# Side-chain choices in a minibinder for a mycobacterial PRC-barrel protein

The target is a PRC-barrel domain containing protein from Mycobacterium: MTSQDHVTLSALTGTGVTVKNATDDMRGRKVTDRDGMDVGKVHDVFVDDRERKARFLLVERGGLLGIDEKKSFIPVDVIRRTTSDDVYINDTRDHVAEAPGYDPYLVNDRSYQSSIYDHYGCAPYWSASYTYPGFNL

The starting binder is a helical, 74-residue miniprotein: MSTEEIVELALEYFAKGEYESGFRLIAMNELGLDYSEASESVKEKVKDPKELGKIFQENREALKELILELKKLQ

Folding the sequences together gives this model.
Amino acid sequence: MTSQDHVTLSALTGTGVTVKNATDDMRGRKVTDRDGMDVGKVHDVFVDDRERKARFLLVERGGLLGIDEKKSFIPVDVIRRTTSDDVYINDTRDHVAEAPGYDPYLVNDRSYQSSIYDHYGCAPYWSASYTYPGFNL
Amino acid sequence: MSTEEIVELALEYFAKGEYESGFRLIAMNELGLDYSEASESVKEKVKDPKELGKIFQENREALKELILELKKLQ
Repeated sequence: MTSQDHVTLSALTGTGVTVKNATDDMRGRKVTDRDGMDVGKVHDVFVDDRERKARFLLVERGGLLGIDEKKSFIPVDVIRRTTSDDVYINDTRDHVAEAPGYDPYLVNDRSYQSSIYDHYGCAPYWSASYTYPGFNL
Repeated sequence: MSTEEIVELALEYFAKGEYESGFRLIAMNELGLDYSEASESVKEKVKDPKELGKIFQENREALKELILELKKLQ
């Protein structure tokens, strides 16, 4: 049994978990799709407990006073580039909306994570060929 | 997860209008299906998730009985 099967993802907010590199803490940044459309704002970042690397963004769009809020669970591998205030993803808002929805009870379920990676066409972070994208490259 | 925990969580999903997610959770926990298998099973077996979810919101005991019945199939 490989040790990668026991990686636990934790949200940065409210857990005391930190990222290894400060630039990986993307909370609060505006998320824009590849066509310039607003996807939302990074509400939280989910980090693995082993390497303390960002694995997923929790992005929220809409909702006045929390009404009609949309939540997306997006692999960091979809990110094209970042700035101090922005995250640009290499996908469309409509395709993000079609992804498996954010499910807080399944964030650590491997098959749920796999379904998200499959939707976006990304290699899972546990794959042997995985390369961490790094941010602000 | 216990039967009561599954019932509570499924009802939470239904109350949020996330009907497929509630049934998918049940399939994953009671039938041992992974996320994709459970998603396909829900699409195949639950023709109107909203209607059925609303029925269970009004009849918690019927939902508990469904979950107990599914446990017997395993």

The site on the target has two parts. Loops supply Pro100, Gly101, the acidic Asp103 and Asp109, and the largely hydrophobic pair Tyr105 and Leu106. A helical stretch supplies Ser111, Tyr112, Ser115 and Asp118. Throughout, residues numbered 100 or above are the target's, and lower numbers are the binder's.

All structures and binding effects here come from computer predictions, and none is measured. Each round makes replacements in the parent sequence, meaning the best design so far. The first parent has no reliable predicted placement on the target.

## Helices 1, 2 and 3 across the site

Q: Leu9 sits in the binder's helix 1, with no contacts that can yet be assigned. Any predicted binding penalty from L9I?

A: None; it's a bonus, and L9I enters the parent sequence. The binder now takes a definite position, with Ile9 against the target's Tyr105. Isoleucine branches closer to the backbone than leucine, a shape that may fit the ring better.

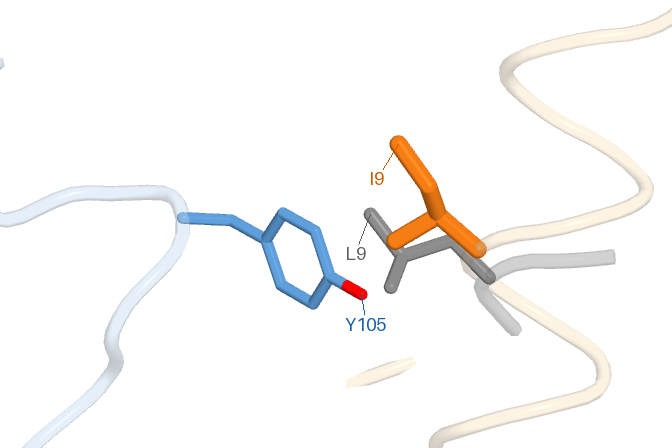
L9I beside the target's Tyr105, with the old side chain in gray, the new one in orange and target residues in blue. Throughout, dashed lines are the polar contacts of just the one model drawn; the text follows the consensus of the predictions, so the two can differ.

Q: Tyr35 in helix 3 nestles among Pro100, Leu106, Ser111, Tyr112 and Ser115, and makes a backbone hydrogen bond to Ser111. Is the Y35I variant expected to keep, gain or lose binding?

A: Likely to lose a great deal, so Tyr35 stays. No dependable complex emerges, probably because isoleucine cannot span the surface that the aromatic ring covers.

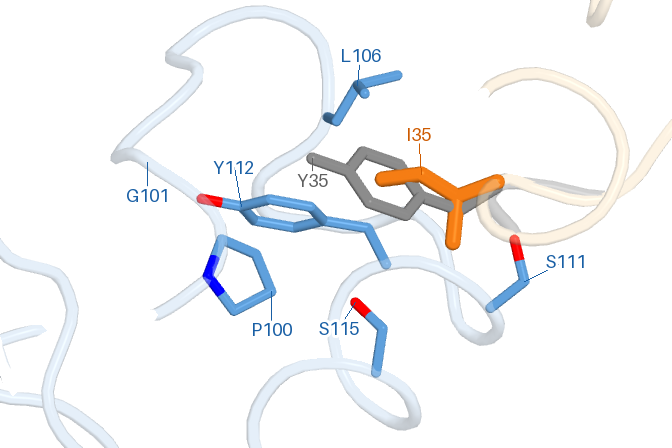
Y35I laid onto the parent's pose, among the target's Pro100, Leu106, Ser111, Tyr112 and Ser115.

Q: Tyr13 in helix 1 hydrogen-bonds to Asp103 and rests against both it and Tyr105, while Leu25 in helix 2 grazes Leu106. Is Y13I/L25Y expected to enhance or reduce affinity?

A: Expected to reduce it sharply, and the pair is dropped. The binder's placement becomes uncertain. Losing the ring and hydroxyl of Tyr13 is a plausible cause, but Tyr25 could also contribute.

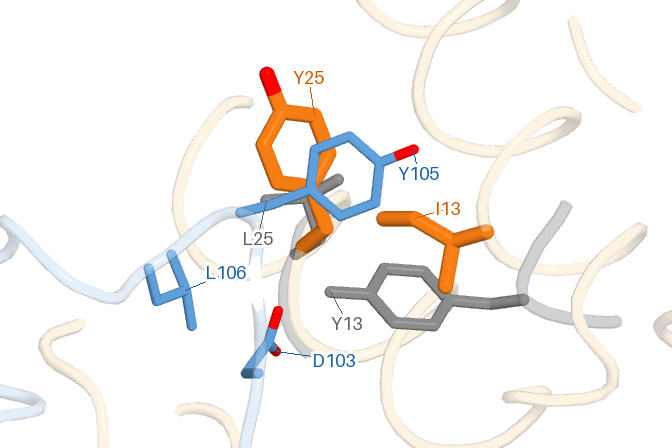
Y13I/L25Y with the target's Asp103, Tyr105 and Leu106.

Q: Met28 in helix 2 leans on Leu106, which Tyr35 also touches as it bridges the target's loop and helix. Would M28L/Y35I likely compromise the binder's hold?

A: Yes, likely severely, and the parent stands. The prediction finds no convincing arrangement. Y35I does similar damage alone, so this round says little about Leu28.

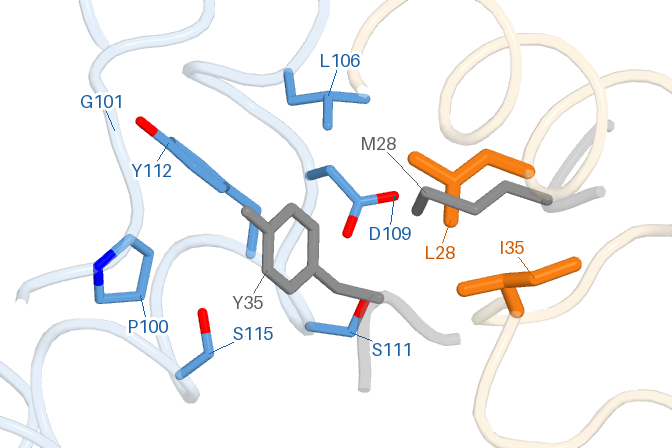
M28L/Y35I laid onto the parent's pose, near the target's Pro100, Leu106, Asp109, Ser111 and Tyr112.

## Charged side chains around Asp103 and Tyr105

Q: Glu12 in helix 1 hydrogen-bonds to Tyr105, while Glu40 in helix 3 has no lasting contact with the target. Does E12D/E40R affect binding?

A: It seems to: predicted binding improves, and both replacements carry forward. Asp12 keeps the hydrogen bond, and Arg40 finds no regular partner either. The shorter acid may hold Tyr105 with less flexibility, or the charge reversal may suit an acidic site from a distance. The round cannot separate the two.

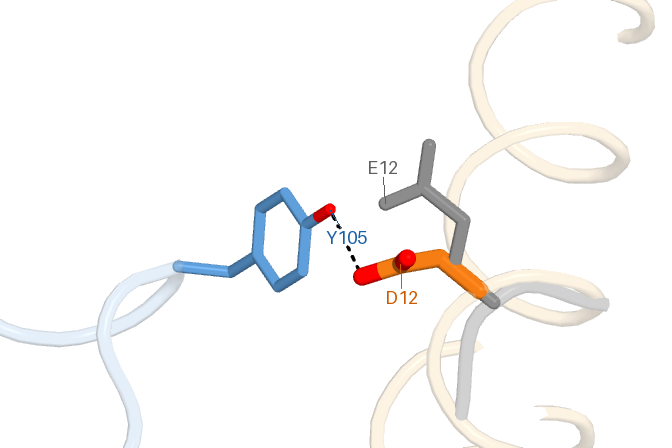
E12D beside the target's Tyr105.

Q: Arg24 in helix 2 only brushes Asp103. Any predicted binding penalty from R24D?

A: Yes, a heavy one, so Arg24 remains. The modelled binder no longer settles reliably. Putting an acid near Asp103 may turn attraction into repulsion, which can matter even where direct contact is slight.

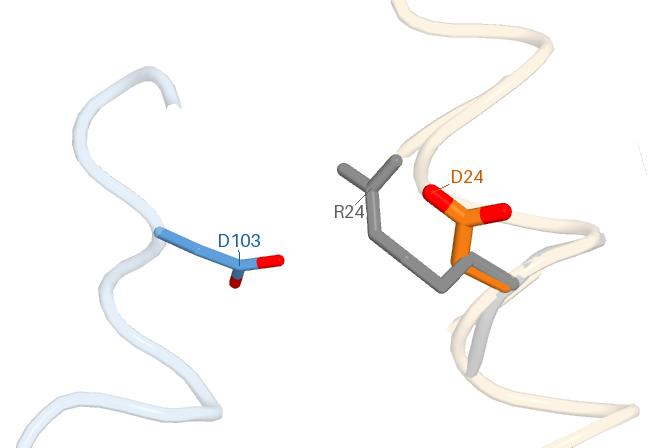
R24D laid onto the parent's pose, near the target's Asp103.

## Facing the target's helix

Q: Glu30 in helix 2 makes no consistent target contact, and Ser36 in helix 3 just reaches Ser115. Should we expect E30V/S36D to keep, gain or lose binding?

A: Likely to gain, and both join the parent sequence. Val30 still has no steady partner, while Asp36 hydrogen-bonds to Ser115 despite lying near the similarly charged Asp118. The new bond may help, but neither replacement is tested alone.

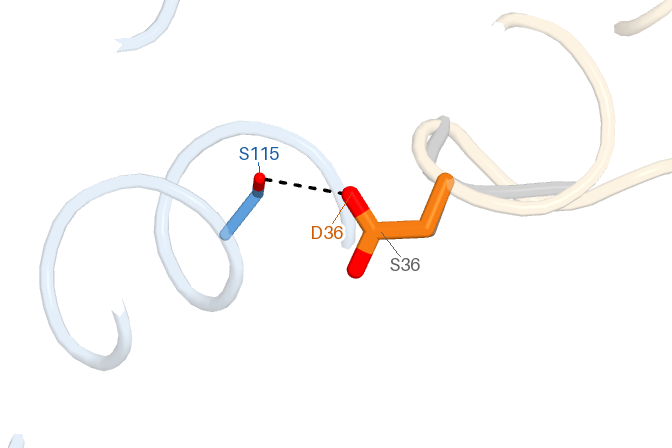
S36D beside the target's Ser115.

Q: Asp34, in a binder loop, lies against Ser111, and Asp36 bonds to Ser115 near Asp118. Is D34A/D36Y expected to be affinity-enhancing or affinity-reducing?

A: Expected to be strongly reducing, so both aspartates stay. The complex is too uncertain to show new contacts. Alanine may remove polar support at the start of helix 3, tyrosine may crowd the target's helix, or both.

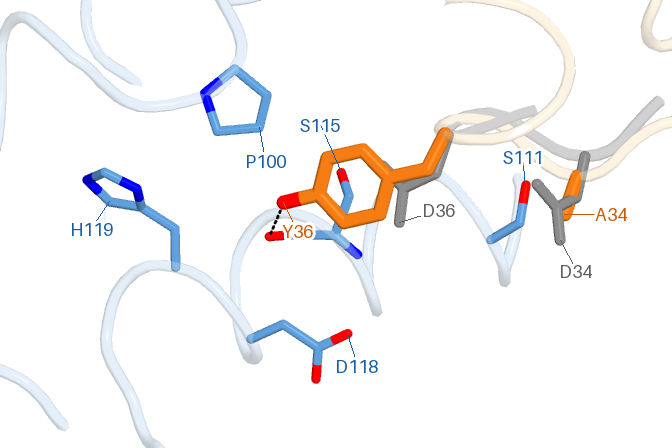
D34A/D36Y with the target's Pro100, Ser111, Ser115, Asp118 and His119.

## The Tyr105 and Leu106 patch

Q: Leu25 in helix 2 still makes only glancing contact with Leu106. Would L25F likely compromise the binder's hold?

A: Unlikely; the hold is predicted to tighten, and Phe25 is kept. Its ring presses against both Tyr105 and Leu106, apparently filling space that leucine leaves open. The earlier Y13I/L25Y result may therefore reflect the loss of Tyr13, or the extra hydroxyl at position 25, more than ring size.

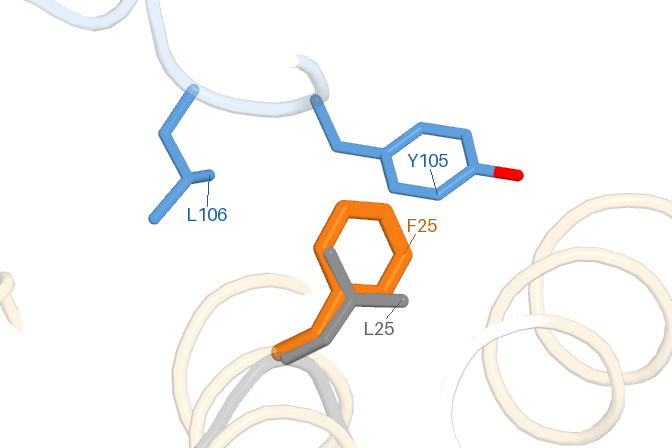
L25F with the target's Tyr105 and Leu106.

Q: Tyr13 hydrogen-bonds to Asp103 and contacts Tyr105, while Asp34 now only skims Ser111. Tell me whether Y13W/D34Y affects binding.

A: It seems to: modelled binding weakens greatly, and neither replacement is kept. No trustworthy placement remains. Tryptophan is bulkier than tyrosine and lacks its hydroxyl, which could upset the fit at Asp103, though the loop replacement may be equally responsible.

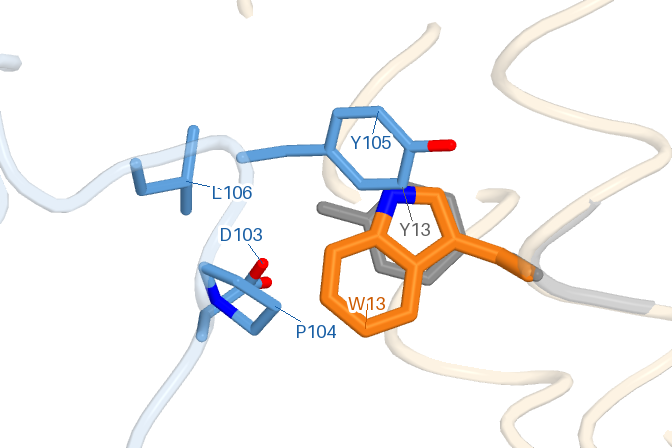
Y13W laid onto the parent's pose, with the target's Asp103, Pro104, Tyr105 and Leu106.

Q: Met28 rests its flexible side chain on Leu106. Any predicted binding penalty from M28F?

A: Yes, a large one, and methionine stays. The binder loses its defined position. Although phenylalanine suits position 25, a turn away, this space seems to need something slimmer and more pliable.

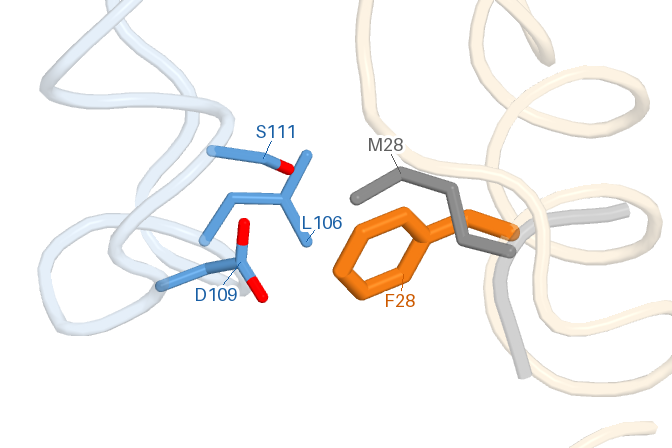
M28F with the target's Leu106, Asp109 and Ser111.

## Helix 1 against Tyr105

Q: Ile9 sits against Tyr105. Is the I9K variant expected to keep, gain or lose binding?

A: Likely to lose it by a wide margin, so the parent is unchanged. No clear binding mode is predicted. A long, charged lysine is probably a poor substitute for a compact hydrophobic group beside the ring.

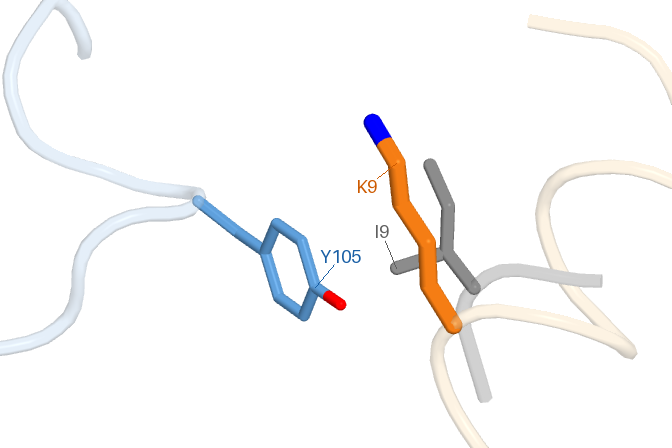
I9K beside the target's Tyr105.

Q: In the current parent, Asp12 both hydrogen-bonds to Tyr105 and fits closely against it. Is D12S expected to enhance or reduce affinity?

A: Expected to reduce it greatly, and Asp12 is retained. Ser12 still makes a hydrogen bond to Tyr105 but loses the packing. The bond alone appears insufficient, so aspartate's extra bulk or its charge probably matters too.

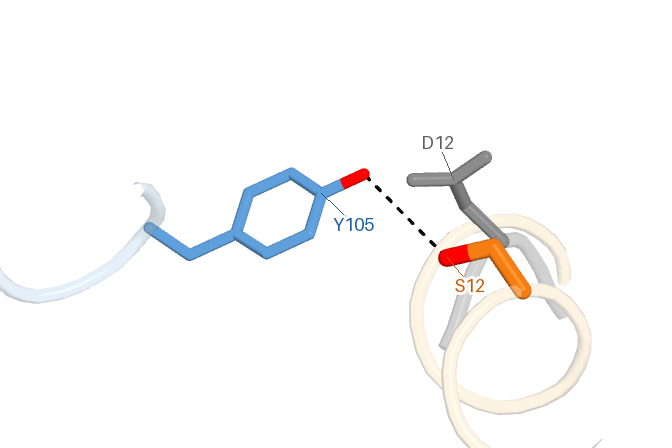
D12S beside the target's Tyr105.

Q: I9L returns Ile9, which contacts Tyr105, to the starting residue. Would it likely compromise the binder's hold?

A: Yes, the predicted hold loosens, though less than with lysine, and Ile9 stays. Leu9 still meets Tyr105, but Asp12 no longer packs against that residue. The shape at position 9 may thus influence how its neighbor sits.

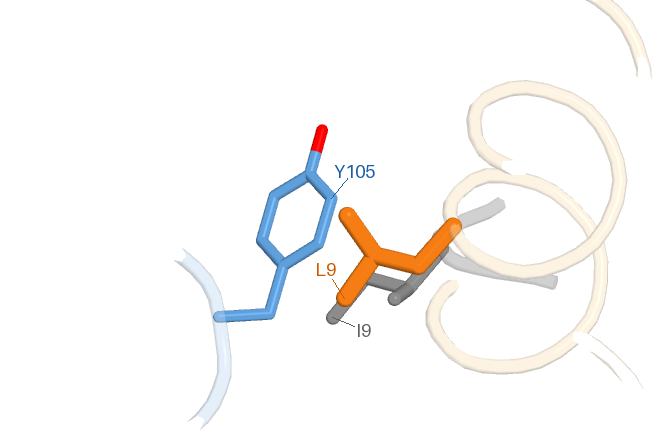
I9L beside the target's Tyr105.

## From Leu106 to Ser115

Q: Met28 touches Leu106, and Tyr35 spans Pro100, Leu106 and the target's helix. Tell me whether M28H/Y35S affects binding.

A: It seems to: computed binding falls steeply, and the pair is discarded. The binder cannot be placed with confidence. Serine removes the broad ring and histidine brings a polar one toward Leu106, so either could be costly.

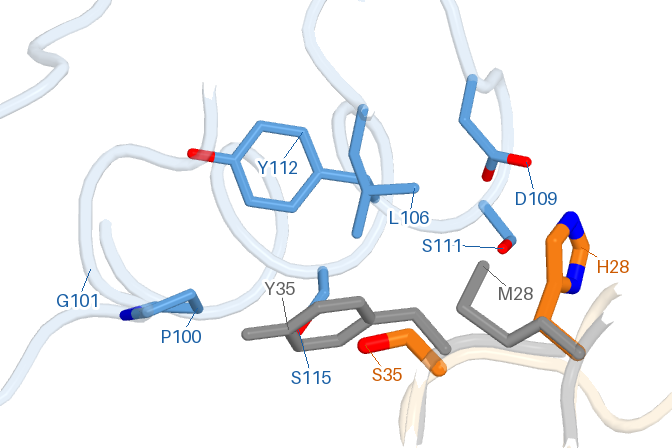
M28H/Y35S laid onto the parent's pose, near the target's Pro100, Leu106, Asp109, Ser111 and Tyr112.

Q: Asp36 hydrogen-bonds to Ser115 while sitting close to the negative Asp118. Any predicted binding penalty from D36N?

A: None to speak of, and no bonus either, so the parent keeps Asp36. Asn36 makes only light contact with Ser115. Losing the hydrogen bond may be offset by relief from charge repulsion.

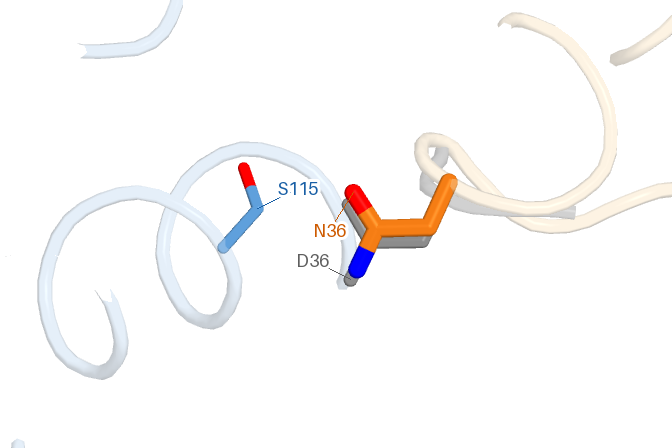
D36N beside the target's Ser115.

## The whole interface

The best design in the series carries L9I/E12D/L25F/E30V/S36D/E40R. It has a confidently modelled interface and is predicted to bind far better than the start.

Its sequence is: MSTEEIVEIALDYFAKGEYESGFRFIAMNVLGLDYDEASRSVKEKVKDPKELGKIFQENREALKELILELKKLQ

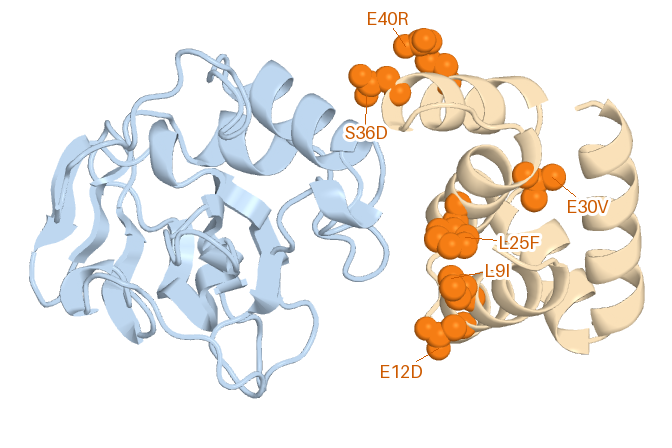
The final complex, with the target in pale blue, the binder in pale orange and side chains that differ from the start as orange spheres.

The predictions favor a binder that surrounds the target's Tyr105 and Leu106 with closely fitting side chains. At binder position 9, isoleucine ranks above leucine and far above lysine. Position 12 favors aspartate, which offers both a hydrogen bond and packing, over serine. Phenylalanine at 25 reaches both target residues, whereas position 28 prefers flexible methionine to that same ring.

Two binder tyrosines extend the interface. Tyr35 bridges the target's loop and helix, and every variant lacking it fares much worse. Tyr13 links Asp103 and Tyr105 and looks worth keeping, although it is only ever replaced alongside another residue, as is Asp34. Facing Ser115, position 36 accepts a small polar group, with aspartate and asparagine about equal.

The predictions argue against lysine at 9, an acid in place of Arg24 near Asp103, a rigid ring at 28, and trimming Asp12 to serine or Tyr35 to a smaller, nonaromatic residue.